# Tuning an antibody against a Ner DNA-binding protein

A phenylalanine on a target helix offers its aromatic ring amid a largely polar, arginine-rich site. The target is a Ner winged helix-turn-helix DNA-binding domain-containing protein, and the binder is an antibody Fv.

Target sequence: MDRANCPGWTVTEIKAALESEGWSCRQLSFSRGYASNAVQTALHRPYPLVEKIIAEVIGVSAFEIWPERYGKDGKPNRKAGRRSNKRSV

Starting design: VH: QVQLQQSGGGLVQPGGSMKIFCAASGFEFDLSDFDWVRQSPEKGLEWVAEINPEVLNYETYYAESVKGRFTITRDDSKSRMSLQMNSLRAEDTGIYYCSGEDFARRYWGQGTTVTVSS VL: DIQLTQTPLSLPVSLGDQASISCRSSQSLVLGDGENLLHWYLQKPGQSPKLLIYKASNLASGVPDRFSGSGSGTDFTLKISSVEAEDLGVYFCSQEIKRLTFGGGTKLEIK

In silico complex, binder last:
């Protein structure tokens, strides 16, 4: 199966999928211990840990959502700008 | 260490204008949202405005009480945000705090007093 | 917007007393994972607000265990088991599930 040129999901599609699962971007960010804009930031910039959270909620792989952000081995091909922080303290 | 250092403020007549500033250090500034929150005896703590980072198109949000009169901006190269306050009213008097999130924790500046009085 | 109503507005105490402060929200603050996105701040005179309790019941770093938070949905409580002089000031609840809003504050002061 060749998916090398699949375009992935648009921001609009991702938000709609999250909303259908009962999540706003802000609420999902807080639920997982991130800053309020973390999920929304991941829609526009590589953020592998948050991408995994979004993919888990939607029920598809992060590679399917953002094929350009992952290598052929399915691993992220760039580190995120923010480190993981699952609690405020 | 995350810090927010404020400057500006002071006395201004009703109808006047003032700009206040907030310098950030220790943030991933180019990825952070920033807010202004004001405090008065009459209303306590009141959210005023928010600005998103560049990745979110610098979107801005305002409390209804200040919309059209206040403008929040940021200068990422200086790690600084500011609030331009026009058409000031007596009810705008208060202590203005800048606030930002870093790793799901909200930090606060030291506050700057704005007094709108004849 | 979500309104937060605190009671009492003023709470006079003697040192060593137990103190209890209530915060009621106009809307549920429950997240999809069952946690409550309600925070408590203490503002000491001349200072900015400082986080005491996050997500209703979790103590922020460096906060003594005489502080505790409880509640869920729309009703929340902050308790101080034995008030010390450094605890005096104004306590605020806040929420961020939507646009940031605050309770009206509760002044903890010596009788």
């Amino acid at each position: 199966m060749d998916r090398a040129n699949c375009p992935g999901w648009t921001v609009t599609e991702i938000k709609a999928a999250l909303e259908s699962e009962g999540w706003s971007c802000r609420q999902l960010s807080f639920s997982r211990g991130y800053a309020s804009n973390a999920v929304q930031t991941a829609l526009h910039r590589p953020y592998p840990l948050v991408e995994k959270i979004i993919a888990e909620v939607i029920g598809v792989s992060a590679f399917e959502i953002w094929p350009e952000r992952y290598g052929k081995d399915g691993k992220p091909n760039r580190k995120a700008g923010r480190r993981s922080n699952k609690r405020s303290v | 260490q995350v810090q927010l250092q404020q400057s500006g403020g002071g006395l201004v007549q009703p109808g006047g204008s003032m700009k206040i500033f907030c310098a950030a250090s220790g943030f991933e500034f180019d990825l952070s949202d920033f807010d202004w929150v004001r405090q008065s005896p009459e209303k306590g703590l009141e959210w005023v405005a928010e600005i998103n980072p560049e990745v979110l198109n610098y979107e801005t949000y305002y409390a209804e009480s200040v919309k059209g009169r206040f403008t929040i901006t940021r200068d990422d190269s200086k790690s600084r945000m500011s609030l331009q306050m026009n058409s000031l009213r007596a009810e705008d008097t208060g202590i203005y705090y800048c606030s930002g999130e870093d790793f799901a924790r909200r930090y606060w500046g030291q506050g700057t007093t704005v007094t709108v009085s004849s | 917007d979500i309104q937060l109503t605190q009671t009492p507005l003023s709470l006079p105490v003697s040192l060593g007393d137990q103190a209890s402060i209530s915060c009621r929200s106009s809307q549920s603050l429950v997240l999809g994972d069952g946690e409550n996105l309600l925070h408590w701040y203490l503002q000491k005179p001349g200072q900015s607000p400082k986080l005491l309790i996050y997500k209703a019941s979790n103590l922020a770093s460096g906060v003594p265990d005489r502080f505790s938070g409880s509640g869920s949905g729309t009703d929340f409580t902050l308790k101080i088991s034995s008030v010390e002089a450094e605890d005096l000031g104004v306590y605020f609840c806040s929420q961020e599930i939507k646009r940031l809003t605050f309770g009206g504050g509760t002044k903890l002061e010596i009788k």

All structures and binding changes here are computed predictions, not laboratory observations. Binder residues are marked heavy or light and numbered sequentially along each chain. Each step makes substitutions in the parent, the best design so far.

## The light CDR1 loop and the heavy CDR1 and CDR2 loops

Q: Compared with the parent, does light L31E + G32D improve predicted binding?

A: No, predicted binding declines sharply. In the parent, light Leu31 rests against target Gln27 and Ser31, while light Gly32 grazes target Trp23. The variant cannot be placed reliably, so its contacts are unknown. Two new carboxylates beside light Asp33 may crowd the loop with negative charge.

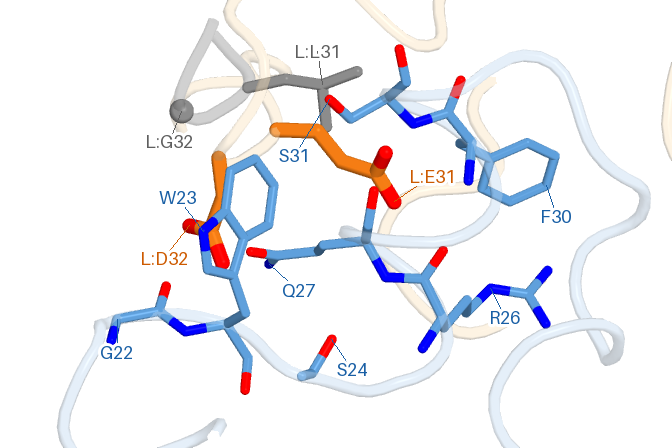
Light L31E + G32D overlaid on the parent's pose near target Trp23, Gln27 and Ser31, with old side chains gray, new ones orange and target residues blue. In every panel, a dashed line is a polar contact in that particular model; the discussion ignores those that don't recur across predictions.

Q: Does heavy L31I + L56P give better modelled affinity than the parent has?

A: No, modelled affinity is much poorer. Heavy Leu31 makes backbone hydrogen bonds to target Asn37 and Arg82, and heavy Leu56 lies against target Asn37 and Gln40. No dependable complex emerges for the variant. Isoleucine's branching or proline's ring could distort these loops, but their effects cannot be separated.

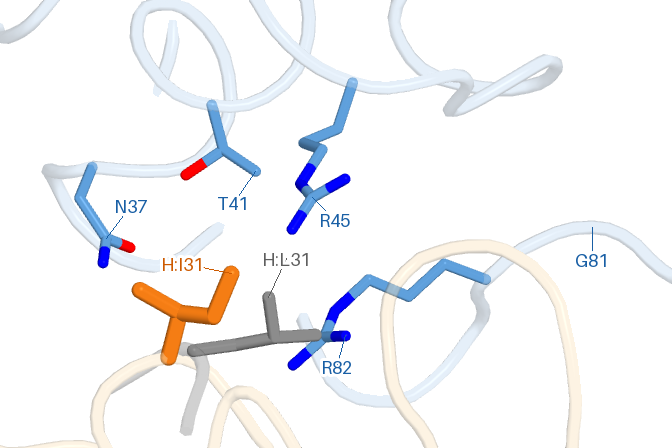
Heavy L31I near target Asn37 and Arg82.

Q: Is heavy L56Y + light L37I expected to increase affinity?

A: No, a large decrease is expected. The pair replaces the leucine touching target Asn37 and Gln40 and the one touching target Phe30, leaving the binding geometry uncertain. Tyrosine adds bulk and isoleucine moves a branch toward the backbone, so either might spoil a close fit.

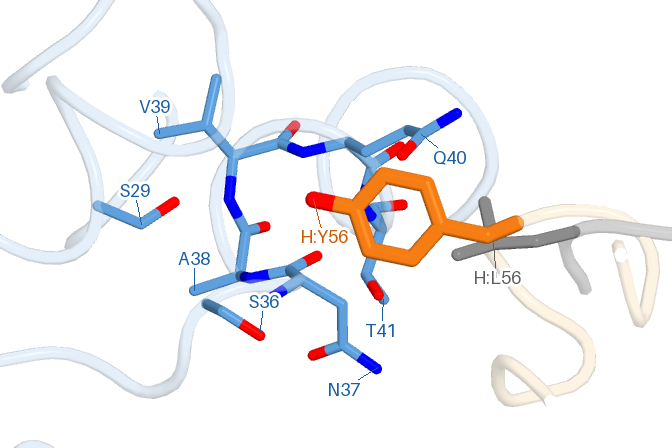
Heavy L56Y overlaid on the parent's pose near target Asn37 and Gln40.

Q: Would heavy D33L + V55H make the binder better?

A: Probably not; it looks unchanged, and the parent stays. Heavy Leu33 cannot make the aspartate's hydrogen bond to target Asn37. Heavy His55 keeps valine's contact with target Arg45 and adds a hydrogen bond to target Thr41. Elsewhere, light Leu51 reaches target Val89, but light Glu96 loses its salt bridge to target Arg26. Gains and losses seem to cancel.

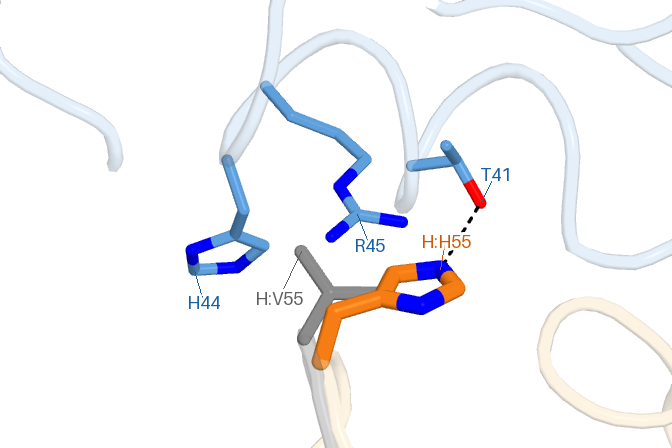
Heavy V55H near target Thr41, His44 and Arg45.

Q: Which way does predicted binding move with heavy V55N?

A: Steeply downward in the prediction. Heavy Val55 leans on target Arg45, whereas the asparagine variant has no clear placement. An arginine's long hydrocarbon stem can support nonpolar packing, which a short amide may supply poorly.

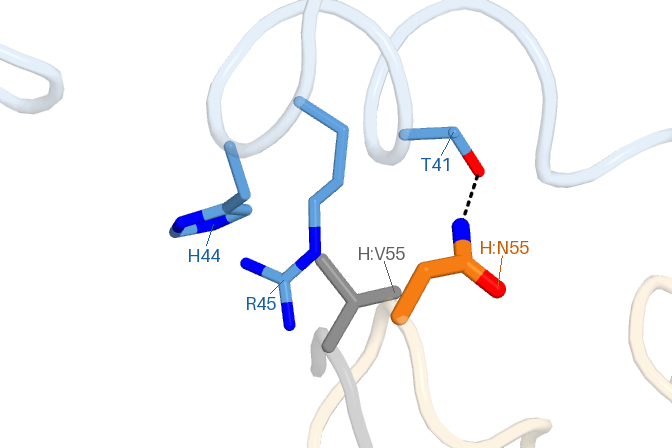
Heavy V55N near target Thr41, His44 and Arg45.

Q: Against the parent, does light G32D alone improve predicted binding?

A: No, predicted binding falls a long way. Glycine only brushes target Trp23, and the aspartate's contacts are unresolved. A charge may be unwelcome beside that aromatic ring. This substitution could account for the first step's decline, so the effect of light L31E remains unknown.

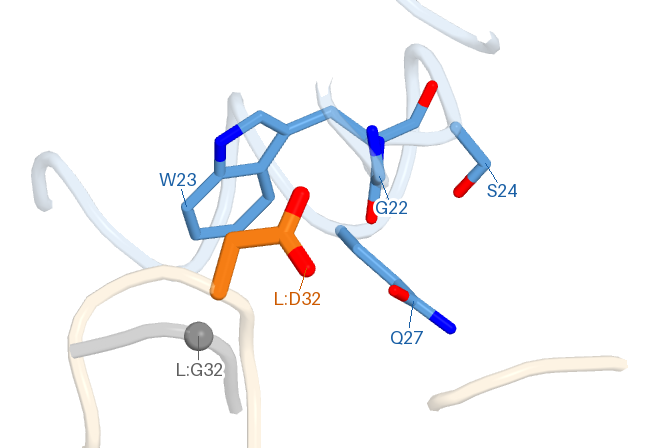
Light G32D overlaid on the parent's pose near target Gly22 and Trp23.

Q: Does heavy P53L + V55L give better computed affinity?

A: No, computed affinity is poorer. Heavy Pro53 scarcely reaches target Asn37, and heavy Val55 meets target Arg45. Neither leucine can be located with confidence. Removing proline may loosen the loop, or the larger side chains may fit badly.

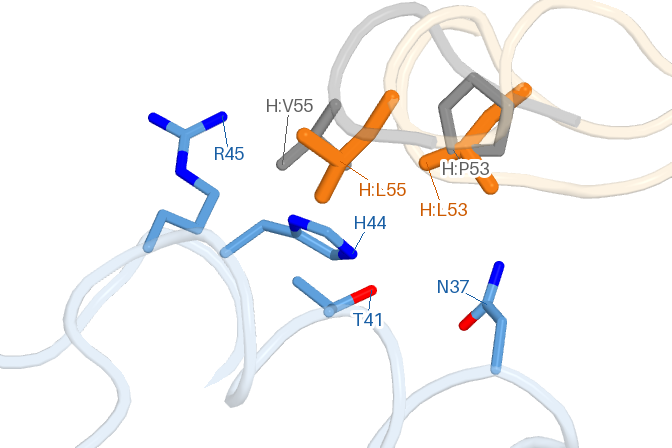
Heavy P53L + V55L near target Asn37 and Arg45.

Q: Is heavy V55S + L56S expected to raise affinity?

A: No, a steep drop is expected. The parent's valine and leucine together cover parts of target Asn37, Gln40 and Arg45. The variant has no trustworthy pose, but two small, polar serines probably cannot replace that packing.

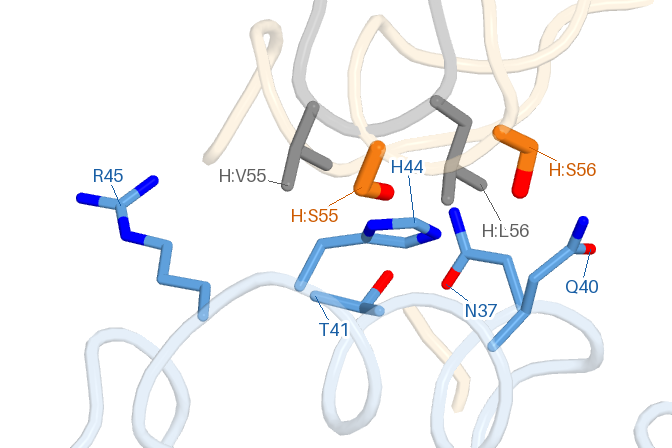
Heavy V55S + L56S overlaid on the parent's pose near target Asn37, Gln40 and Arg45.

## The light framework and the loops facing the target helices

Q: Would light Y54F improve the binder?

A: Probably not; it looks about the same and is not kept. Light Tyr54, in the framework, touches target Val89, while phenylalanine makes no consistent target contact. Neither the hydroxyl nor that contact appears essential.

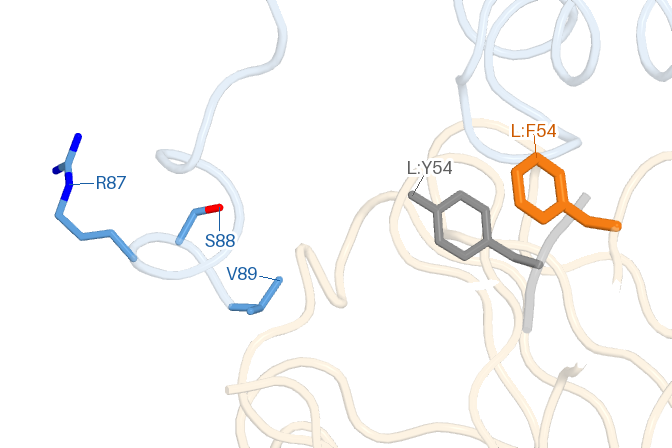
Light Y54F near target Arg87, Ser88 and Val89.

Q: In which direction does light D33Q + I97S move modelled binding?

A: Far downward in the model. Light Asp33 hydrogen-bonds to target Ser31, and light Ile97 in CDR3 sits against target Gln27. The variant's arrangement is uncertain. Longer, neutral glutamine may miss the hydrogen bond, or serine may offer too little surface.

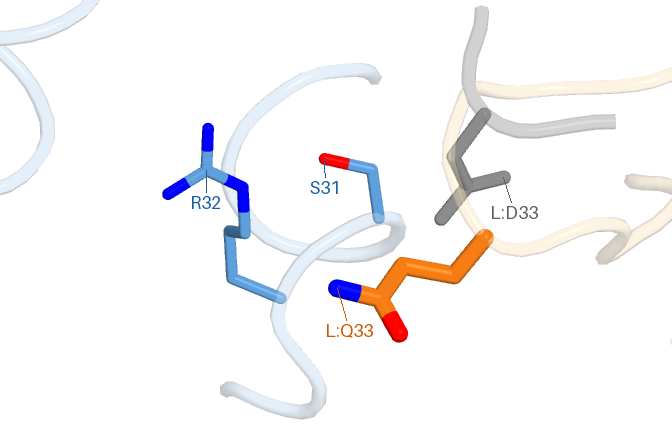
Light D33Q near target Ser31 and Arg32.

Q: Compared with the parent, does heavy L56Y alone improve predicted binding?

A: No, predicted binding declines greatly, even with light Leu37 intact. The new contacts cannot be read, but a broad, rigid ring may not fit where leucine meets target Asn37 and Gln40. The earlier pairing therefore says little about light L37I.

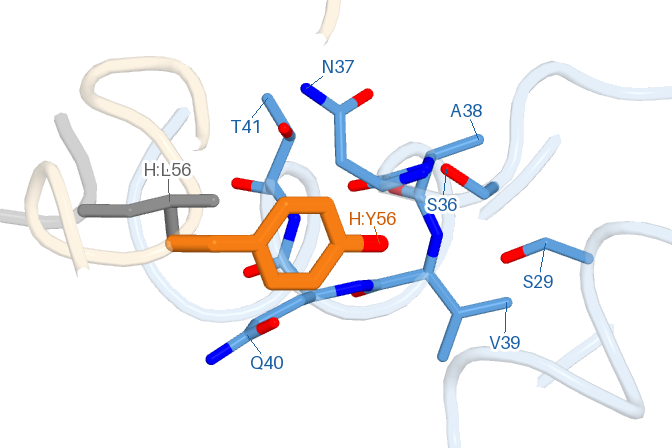
Heavy L56Y superimposed on the parent's pose near target Asn37, Gln40 and Thr41.

Q: Does light Y54G give better modelled affinity?

A: No, modelled affinity is poorer. Glycine removes the whole side chain beside target Val89, and the complex becomes ill-defined. Since phenylalanine is tolerated without that contact, the ring may serve mainly to support nearby binder loops.

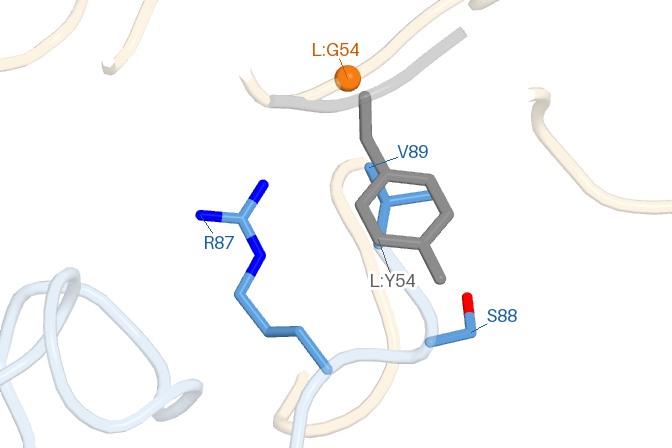
Light Y54G near target Arg87, Ser88 and Val89.

Q: Is heavy V55M + light L37V expected to increase affinity?

A: No, a large decrease is expected. Methionine lengthens the side chain facing target Arg45, while valine shortens the one facing target Phe30. Crowding at one site and a gap at the other are both plausible, but there is no reliable structure to tell.

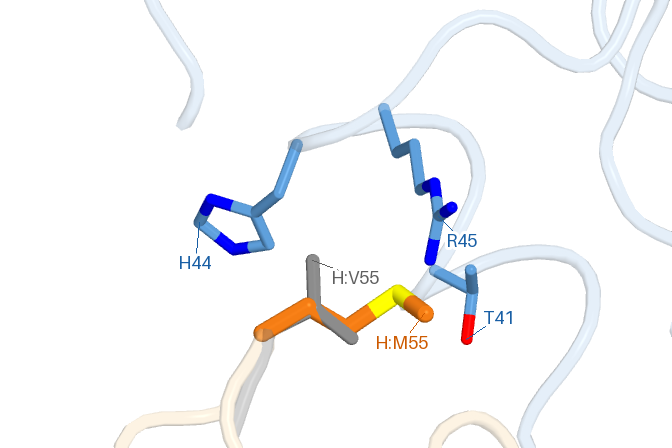
Heavy V55M overlaid on the parent's pose near target Thr41, His44 and Arg45.

Q: Would light Y54V make the binder better?

A: Probably not; it looks worse. Valine replaces the tyrosine beside target Val89, and the variant finds no settled position. Together with phenylalanine and glycine, it suggests that this site needs a ring's size or shape, beyond mere hydrophobicity.

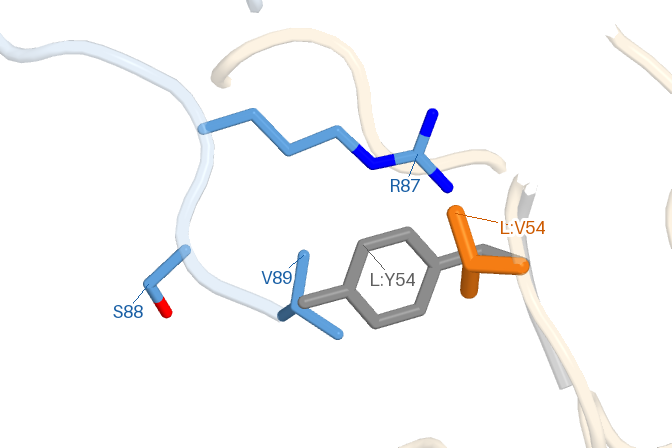
Light Y54V near target Arg87, Ser88 and Val89.

## The CDR1 and CDR3 loops of both chains

Q: Which way does predicted binding move with light G32P?

A: Strongly upward in the prediction, and this becomes the parent. Where glycine hardly reaches target Trp23, proline nestles against both it and target Gly22. Heavy Phe103 also gains contact with target Tyr34. Unlike aspartate, proline offers a nonpolar ring suited to tryptophan, and it may also stiffen the loop in a useful shape.

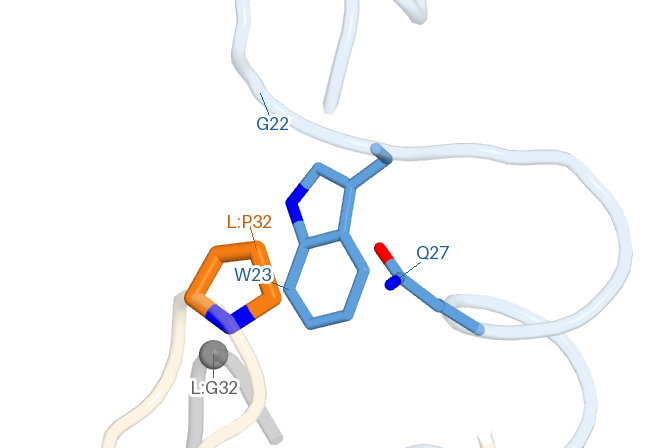
Light G32P near target Gly22, Trp23 and Gln27.

Q: Against this parent, does heavy A104N improve computed binding?

A: No, computed binding declines. Alanine touches target Gly33, and asparagine extends to target Phe30 and Tyr34 as well, while heavy Asp102 gains a salt bridge to target Arg87. However, heavy Glu101 loses contact with target Phe30, and heavy Phe103 with target Tyr34. The larger amide may displace more valuable packing than it supplies.

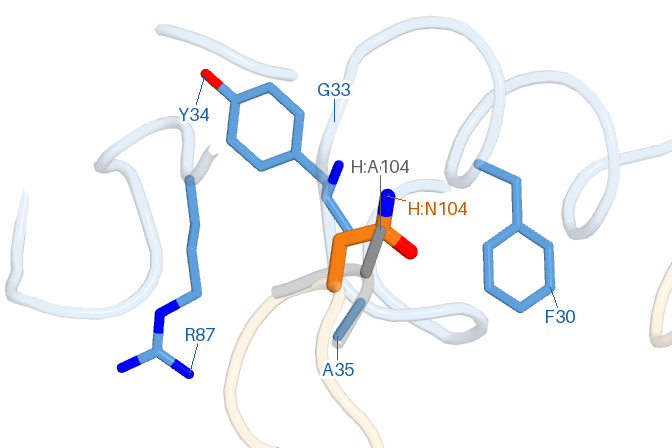
Heavy A104N near target Phe30, Gly33 and Tyr34.

Q: Does heavy D33P + light I97Y give better predicted affinity?

A: Yes, predicted affinity is better, and both substitutions join the parent. Heavy Pro33 gives up aspartate's hydrogen bonds to target Ser36 and Asn37 but still rests on the latter. Light Tyr97 keeps the packing against target Gln27 and adds a backbone hydrogen bond to it. Heavy Val55 now reaches target Thr41, and light Leu37 reaches target Gln27. A closer overall fit may outweigh the lost bonds, though neither substitution can be credited alone.

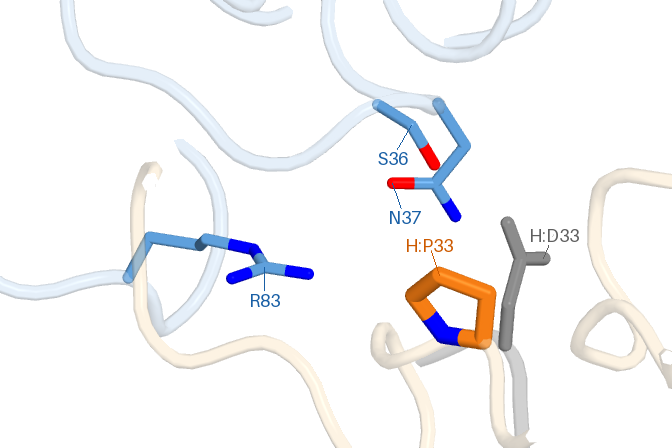
Heavy D33P near target Ser36, Asn37 and Arg83.

Q: Is heavy F103G expected to increase affinity?

A: No, essentially no change is expected, and the parent stays. Glycine retains the backbone hydrogen bond with target Ala35 but loses the packing against target Tyr34, Ser84 and Lys86. Heavy Glu101 also parts from target Phe30. The contacts do not explain why these losses cost so little.

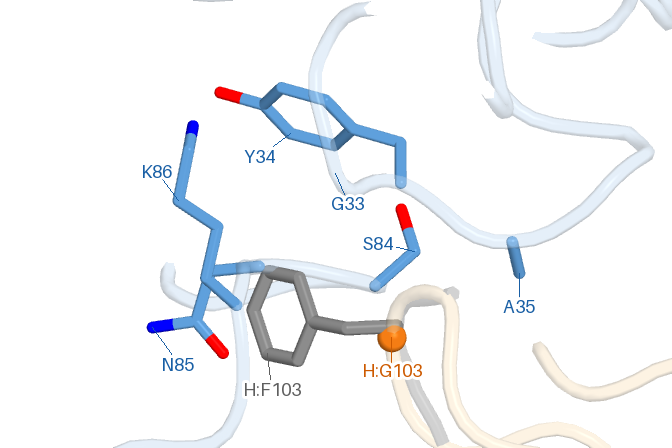
Heavy F103G near target Tyr34, Ala35, Ser84 and Lys86.

## The whole interface

The best design carries heavy D33P with light G32P + I97Y, and is predicted to bind far better than the starting antibody.

Final design: VH: QVQLQQSGGGLVQPGGSMKIFCAASGFEFDLSPFDWVRQSPEKGLEWVAEINPEVLNYETYYAESVKGRFTITRDDSKSRMSLQMNSLRAEDTGIYYCSGEDFARRYWGQGTTVTVSS VL: DIQLTQTPLSLPVSLGDQASISCRSSQSLVLPDGENLLHWYLQKPGQSPKLLIYKASNLASGVPDRFSGSGSGTDFTLKISSVEAEDLGVYFCSQEYKRLTFGGGTKLEIK

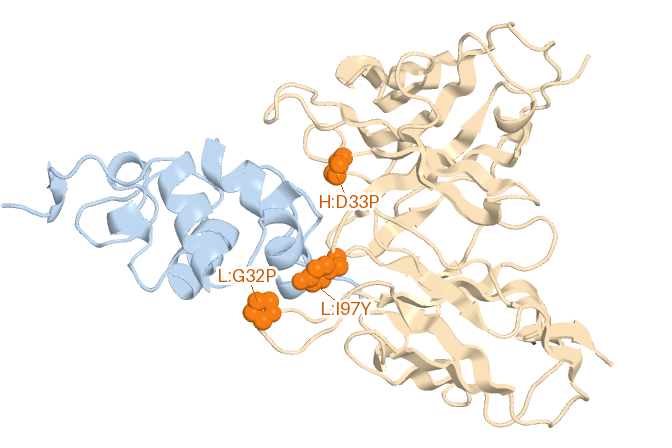
The final complex, with the target pale blue, the binder pale orange and side chains that differ from the start as orange spheres.

The predictions most clearly favor proline at light 32, against target Gly22 and Trp23. Heavy Pro33 and light Tyr97 are favored as a pair, facing target Asn37 and Gln27 respectively. The predictions also favor keeping leucine at heavy 56, a small residue at heavy 104 and an aromatic ring at light 54. Valine suits heavy 55 beside target Arg45, although histidine is tolerated alongside heavy D33L. At heavy 103, the ring appears dispensable.

In the modelled complex, light Leu37, light Glu96 and heavy Glu101 surround target Phe30. Acidic side chains supply polar links: light Glu96 to target Arg26, light Asp33 to target Ser31, heavy Glu101 to target Ser36 and heavy Glu28 to target Arg83. No step changes any of these binder residues alone, so their individual worth is uncertain.

The predictions disfavor aspartate at light 32, asparagine at heavy 55 or 104, tyrosine at heavy 56, and glycine or valine at light 54. Overall, they favor compact nonpolar side chains that fit the target without displacing their neighbors' contacts.